User: The target is a Bifidobacteriaceae beta-N-acetylhexosaminidase: MSTNQLRQSASVWGSQLAAAGINVDLAPVLGTVVANRAANAPIGALYRDFGLDAAGNAAQGTAFVQGMADAGVQSAIKHYPGLGAVTGNTDFTADGILDTTTTLDGTEIKAFDTTIDQADPAMVMMALATYQAIDPNDPAVFSSIIIDGHLRGDLGYDGVVISDSMSAAAVSAYDTTQLGVKLVEAGGDLVCIGDTNYVVPILDGLSTRAASDPAFANKVTQSAIRVMTLKIKMGLA

The starting nanobody is: QLQLVESGGGLVQAGGSMRLSCAASRNIINSRLGWHRQAPGKQRELVAKIVREGTRYADSVKGRFTISRDNTKNTVYLQMNSLKVEDTAVYYCAARPINQFPKYWGQGTQVTVSS

Here is the predicted structure of the unmutated complex.
């Protein structure tokens, strides 16, 4: 499918989503599978991607985001900095998901960088994998090195940073009251979860930490500004 | 609102040099700044941008083009050296103030490189 054909199709799909009341679609996947596709459980083994190299994925991702936006639907490109090199861990246990090879100058990041520059996506969704060559201590969703340092600082992304599902097995070892705190501390803005039982603990954690830490309270305010700016753009606020 | 006005484009022979300027109507010190270009029939592509940790360039222009800014004049520049015919395009200045959507764009300036 050409980029022009994809943009046209995404505009049709976006119109259908808009008619159903959807204003943001958590797509597309931009990860570039760089390892054995059968061993890449998040993307390659499930055929969730465009199936191209980094430049091709960026071109198709740009067309998709633009087509959705033509229909009034915003997009979240995912899963930054990329799940394409994740191998061998399909069950997402308490040990988490590991990427042992990706660096900040790697090929997958080029697809995200290009798409950010060309399509201006409303959101970037963070991966739950740990990138040992970048930050061995925190998964990407909680890494200030990856979010504040690289995505925001090096790539210049000022939009909304949303988590992948926080109820996922990959982050199940974390205290639920700390999920929102760790995301916001790292430079993120919006918690994605599939289980509403997480809402109260997450809000309690945020409130407790903001009450005792003025610098953190300011980060919460900055995150709220990014989310409100997006709502205003979409006519929701 | 932020307004951006490009200037400095025109006709140049291959191997030549040209400097583009982009005047901003307001302070740009807290803005992400860049130059993009669009050749006929092609997608607009990033040429160069200024980020917190420095400057970044498209592979096709690295070593030949230099982006810079003068915050006292609210102006961003693109110095283009060793120009090639494939550099022929409309060049757009872009700026995104921190915490704002959308990115602001200039009207574009034509650069034509003749053999």
């Amino acid at each position: 499918m050409s980029t022009n054909q994809l943009r046209q199709s995404a505009s049709v799909w976006g119109s259908q989503l808009a008619a159903a009341g959807i204003n943001v679609d958590l797509a597309p996947v931009l990860g570039t599978v760089v390892a054995n596709r059968a061993a890449n459980a998040p993307i390659g083994a499930l055929y969730r991607d465009f199936g191209l190299d980094a430049a091709g994925n960026a071109a198709q991702g740009t067309a998709f985001v633009q087509g959705m936006a033509d229909a009034g639907v915003q997009s979240a490109i995912k899963h930054y900095p990329g799940l394409g090199a994740v191998t061998g861990n399909t069950d997402f246990t308490a040990d988490g998901i590991l990427d042992t090879t990706t660096t900040l100058d790697g090929t997958e990041i080029k697809a995200f960088d290009t798409t950010i520059d060309q399509a201006d996506p409303a959101m970037v969704m963070m991966a739950l994998a740990t990138y040992q060559a970048i930050d061995p201590n925190d998964p990407a969703v909680f890494s200030s090195i990856i979010i504040d340092g690289h995505l925001r600082g090096d790539l210049g992304y000022d939009g909304v940073v949303i988590s992948d599902s926080m109820s996922a097995a990959a982050v199940s070892a974390y205290d639920t009251t700390q999920l929102g705190v760790k995301l916001v501390e790292a430079g993120g803005d919006l918690v994605c979860i599939g289980d509403t039982n997480y809402v109260v603990p997450i809000l309690d954690g945020l409130s407790t930490r903001a009450a005792s830490d003025p610098a953190f309270a300011n980060k919460v305010t900055q995150s709220a500004i990014r989310v409100m700016t997006l709502k205003i753009k979409m006519g929701l606020a | 609102q932020l307004q951006l006005v490009e200037s400095g484009g025109g006709l140049v022979q291959a191997g030549g040099s040209m400097r583009l300027s982009c005047a901003a109507s307001r302070n740009i010190i807290n803005s992400r700044l860049g130059w993009h270009r669009q050749a006929p029939g092609k997608q607009r592509e990033l040429v160069a941008k200024i980020v917190r940790e420095g400057t970044r360039y498209a592979d096709s222009v690295k070593g030949r083009f230099t982006i810079s800014r003068d915050n006292t004049k609210n102006t961003v520049y693109l110095q283009m050296n060793s120009l090639k015919v494939e550099d022929t395009a409309v060049y757009y200045c872009a700026a995104r103030p921190i915490n704002q959507f959308p990115k602001y764009w200039g009207q574009g300036t034509q650069v034509t490189v003749s053999s």

Where do they meet?

Advisor: At an acidic patch, including target Asp113, Asp117, Asp120 and Asp158, and a helix bearing target Ile225, Thr229 and Lys233. Numbering is sequential along each chain, not an antibody scheme. Every structure and outcome here is predicted, and none is measured.

User: What does mutating nanobody asparagine 99 to leucine do?

Advisor: In CDR3, Asn99 hydrogen-bonds to target Gln222 and Thr229 and touches Ile225. The mutant is predicted to bind better and becomes the current lead. Leucine only grazes the helix, but a new backbone bond between nanobody Glu53 and target Gly153 may help.

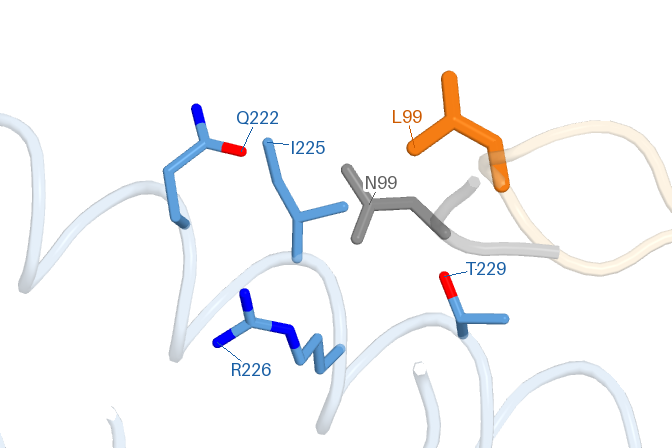
Asparagine 99 (gray) to leucine (orange), with target Gln222, Ile225 and Thr229 (blue). Only one of the repeated predictions is pictured each time, with dashes for its possible hydrogen bonds; some don't hold up in repeat predictions, and the text doesn't count them.

User: How about arginine 32 to asparagine, arginine 52 to threonine and arginine 96 to histidine?

Advisor: These arginines, one per CDR, form salt bridges with target Asp158, Asp148 and Asp120, respectively. Predicted affinity is far lower. No reliable placement emerges, probably because so much complementary charge disappears.

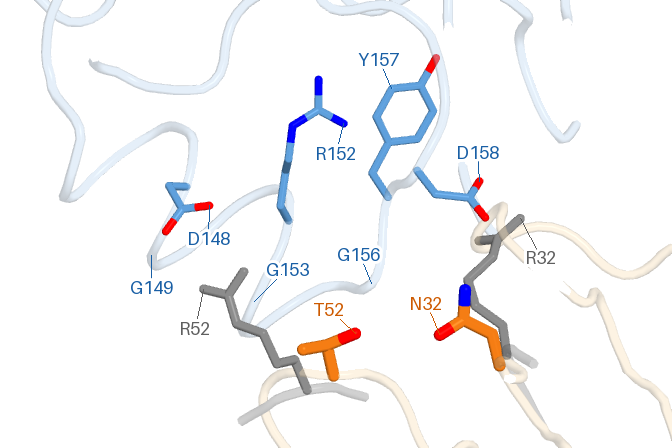
Arginine 52 to threonine and arginine 32 to asparagine, overlaid on the earlier pose near target Asp148 and Asp158.

User: And arginine 32 to lysine, leucine 33 to valine, glutamine 100 to glycine and lysine 103 to valine?

Advisor: Arg32 pairs with target Asp158, Gln100 rests against target Thr229, Lys103 brushes target Asp117, and Leu33 lacks a consistent partner. The calculation strongly disfavors this set. The pose becomes uncertain, and no single mutation can be blamed.

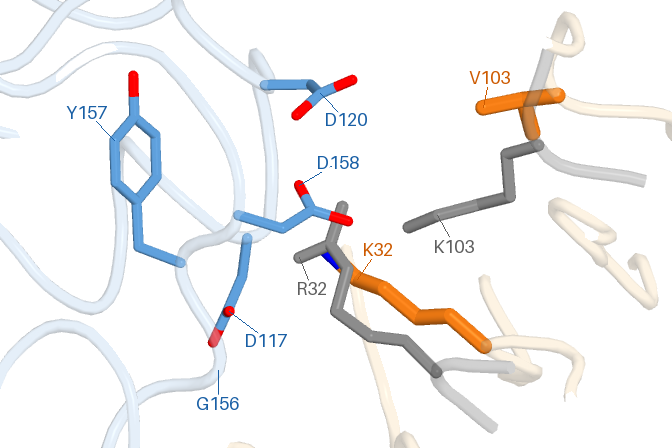
Arginine 32 to lysine and lysine 103 to valine, near target Asp117 and Asp158.

User: What about proline 97 to isoleucine?

Advisor: Pro97, in CDR3, makes no lasting target contact. The mutation is computed to be favorable and is kept. Isoleucine makes none either, so contacts do not explain the gain.

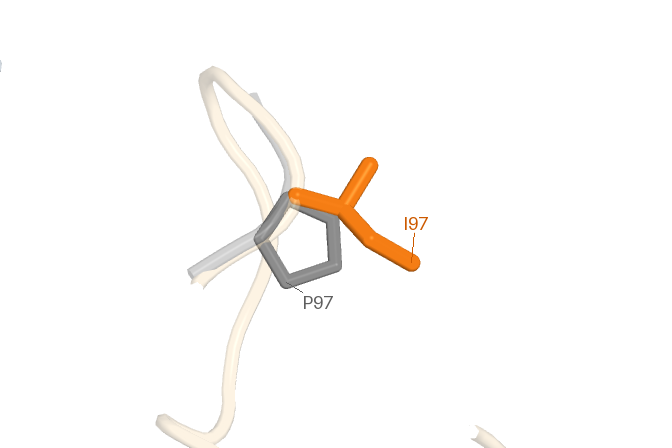
Proline 97 to isoleucine, with no target residue close enough to show.

User: Lysine 49 to phenylalanine, arginine 52 to leucine, glutamate 53 to lysine and arginine 56 to asparagine?

Advisor: These basic CDR2 residues pair with target Asp113, Asp117 and Asp148, while Glu53 lies against target Gly153 and Asp154. The variant is predicted to bind far worse. It finds no dependable position, plausibly for want of those salt bridges.

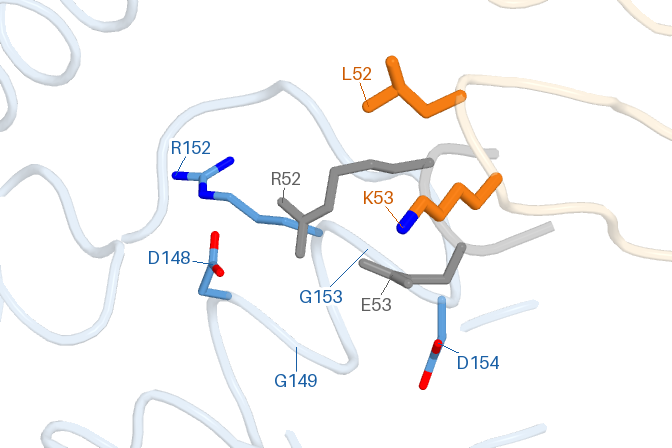
Arginine 52 to leucine and glutamate 53 to lysine, overlaid on the earlier pose near target Asp148 and Asp154.

User: Isoleucine 97 to arginine, leucine 99 to phenylalanine, phenylalanine 101 to tyrosine and lysine 103 to isoleucine?

Advisor: Only Leu99 and Phe101 make steady contacts, along the target helix from Ile225 to Lys233. Predicted affinity is lower. Tyr101 adds target Leu230, but Phe99 loses target Arg226 and Thr229, and salt bridges to target Asp113 and Asp148 break. These losses may outweigh new contacts elsewhere.

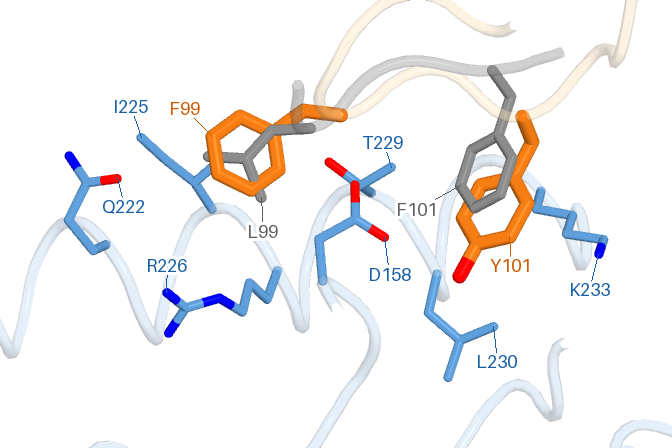
Leucine 99 to phenylalanine and phenylalanine 101 to tyrosine, near target Ile225, Thr229 and Lys233.

User: Arginine 32 to isoleucine, arginine 52 to threonine, leucine 99 to phenylalanine and phenylalanine 101 to histidine?

Advisor: The arginines engage target Asp158 and Asp148, and the others cover the helix. This trial is computed to be highly unfavorable. Placement is unresolved, perhaps because charge pairing and packing suffer together.

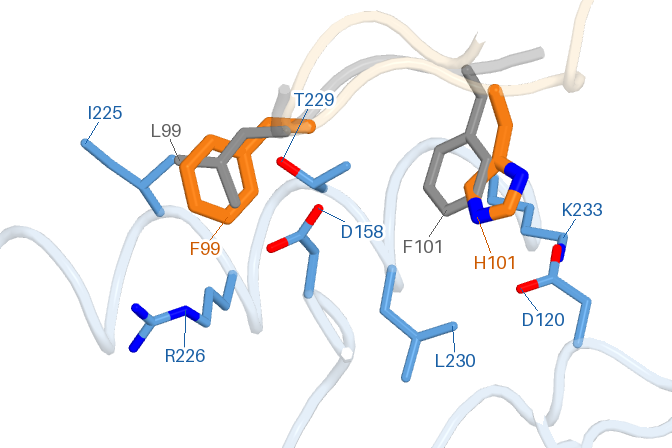
Leucine 99 to phenylalanine and phenylalanine 101 to histidine, overlaid on the earlier pose near target Ile225 and Lys233.

User: What does arginine 32 to lysine do alone?

Advisor: Arg32 has a salt bridge to target Asp158. Lysine is disfavored by the calculation. It bonds to the backbone of target Gly156, while the bridge passes to nanobody Arg96. Arginine's longer reach may matter in this setting.

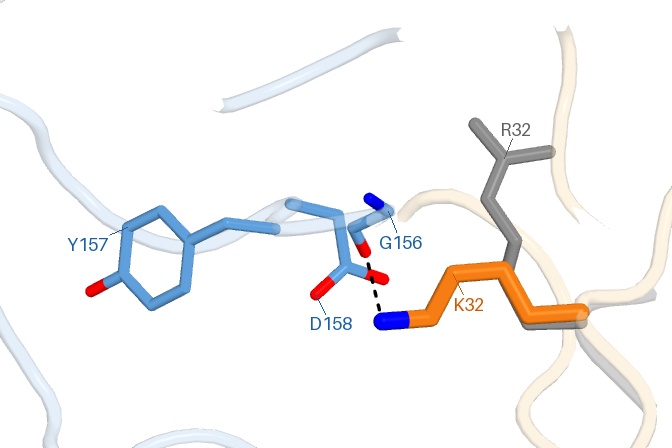
Arginine 32 to lysine, beside target Gly156, Tyr157 and Asp158.

User: And arginine 32 to lysine with glutamine 100 to glycine?

Advisor: Arg32 holds target Asp158, while Gln100 only skims target Thr229. Predicted affinity is much lower than the current lead's. No clear pose remains. Since lysine alone costs less, glycine seems to add harm, possibly by loosening CDR3.

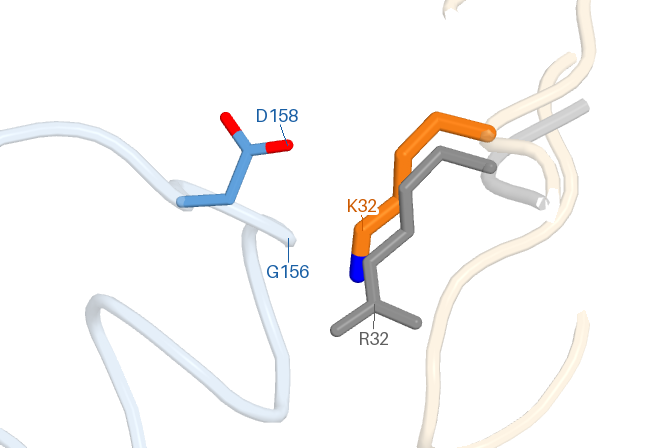
Arginine 32 to lysine, near target Gly156 and Asp158.

User: Valine 51 to histidine and glutamate 53 to asparagine?

Advisor: Val51 sits against target Asp154 and Gly156, and Glu53 bonds backbone to backbone with target Gly153. The pair is heavily disfavored by the calculation. The nanobody cannot be placed reliably; histidine may be too bulky here, though its effect is not isolated.

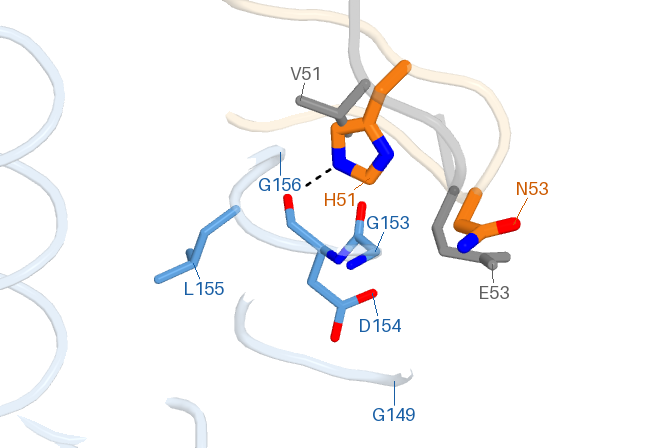
Valine 51 to histidine and glutamate 53 to asparagine, near target Gly153, Asp154 and Gly156.

User: Isoleucine 28 to valine, phenylalanine 101 to tyrosine and lysine 103 to threonine?

Advisor: Of these, only Phe101 has steady partners, target Thr229 and Lys233. Predicted affinity is higher, and all three are kept. Tyrosine preserves that packing, and Thr103 hydrogen-bonds to target Asp120. New framework bonds to target Gln118 may also contribute, while Arg96 replaces Arg32 in pairing with target Asp158.

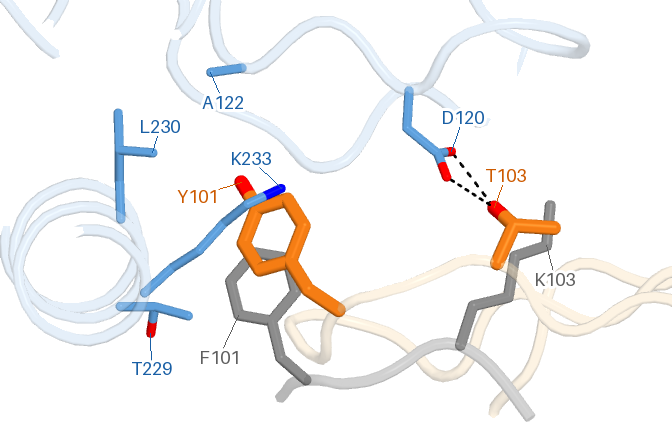
Phenylalanine 101 to tyrosine and lysine 103 to threonine, near target Asp120, Thr229 and Lys233.

User: Valine 51 to arginine, arginine 52 to tyrosine and tyrosine 101 to valine?

Advisor: Val51 meets target Asp154 and Gly156, Arg52 grazes target Gly153, and Tyr101 covers target Thr229 and Lys233. This design is predicted to bind much worse. Its pose is uncertain, perhaps reflecting crowding at position 51 and lost aromatic packing.

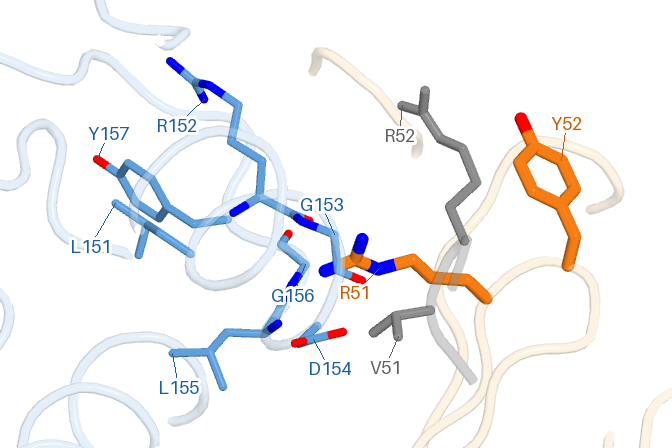
Valine 51 to arginine and arginine 52 to tyrosine, overlaid on the earlier pose near target Gly153 and Asp154.

User: Leucine 33 to valine and leucine 99 to glutamate?

Advisor: Leu33 has no stable contact; Leu99 touches target Arg226 and bonds through its backbone to target Asp158. The calculation favors the pair, giving a new current lead. Glu99 keeps that bond and leans on target Ile225, while nanobody Arg44 gains a bond to target Gln118's backbone. These small changes leave the cause unclear.

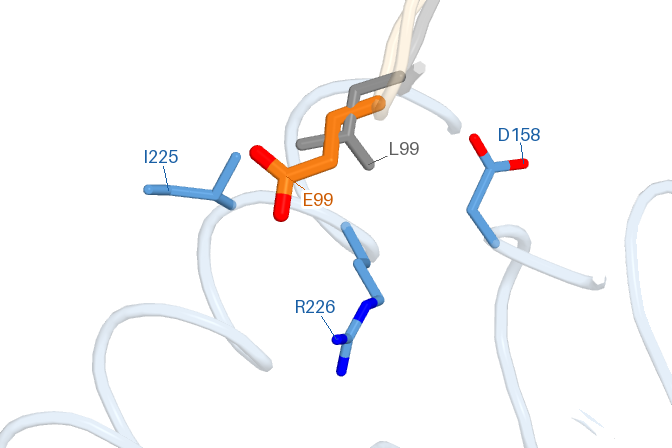
Leucine 99 to glutamate, near target Asp158, Ile225 and Arg226.

User: Asparagine 30 to aspartate, arginine 32 to lysine, glycine 54 to alanine and glutamate 99 to leucine?

Advisor: Arg32 now engages target Asp120 and Gly156, Glu99 meets target Asp158 and Ile225, and the others lack regular partners. The set is computed to be favorable and is carried forward. The pose shifts: Lys32 bridges target Asp120 and Asp158, Leu99 regains target Arg226, and framework Gln43 bonds to target Asn4 and Arg7, although nanobody His36 loses its contacts. The shift may explain why lysine is accommodated here.

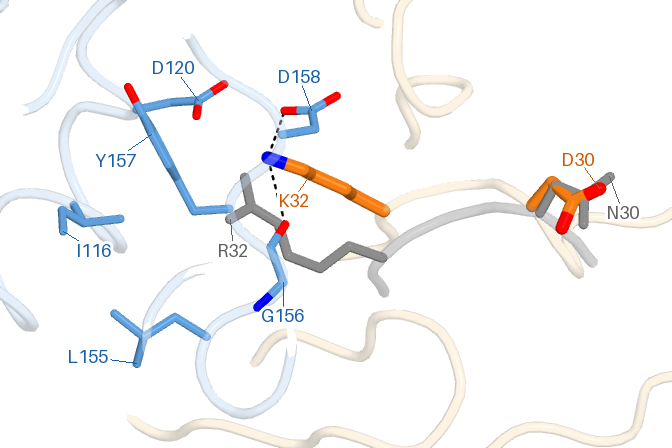
Arginine 32 to lysine and asparagine 30 to aspartate, with target Asp120, Gly156 and Asp158.

User: Which design is best overall, and what does this target want?

Advisor: The current lead, confidently modelled and predicted to bind far better than the start: QLQLVESGGGLVQAGGSMRLSCAASRNVIDSKVGWHRQAPGKQRELVAKIVREATRYADSVKGRFTISRDNTKNTVYLQMNSLKVEDTAVYYCAARIILQYPTYWGQGTQVTVSS

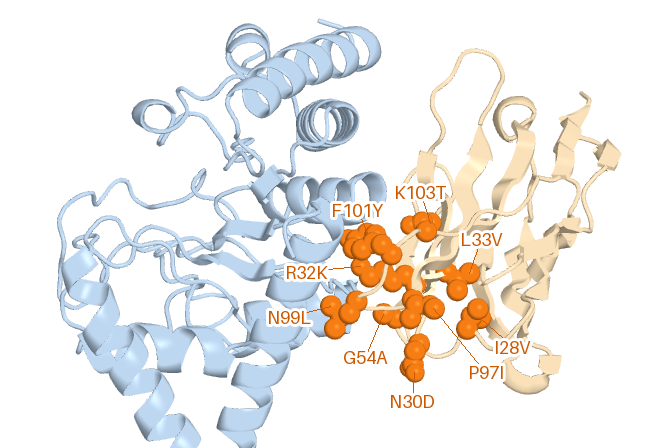
The final complex, with target pale blue, nanobody pale orange and side chains differing from the start as orange spheres.

The predictions favor positive side chains facing the acidic patch: nanobody Lys32 and Arg96 against target Asp120 and Asp158, and nanobody Lys49 and Arg56 against target Asp117. They also favor a compact valine at 51, an aromatic ring at 101 over target Thr229 and Lys233, and framework support from Gln43 and Leu46. Position 99 bonds through its backbone and accepts leucine or glutamate, while the choice of arginine or lysine at 32 appears to depend on context.

They disfavor combinations that strip several positive charges, enlarge residue 51, or put phenylalanine at 99 or glycine at 100, though these warnings all come from grouped mutations.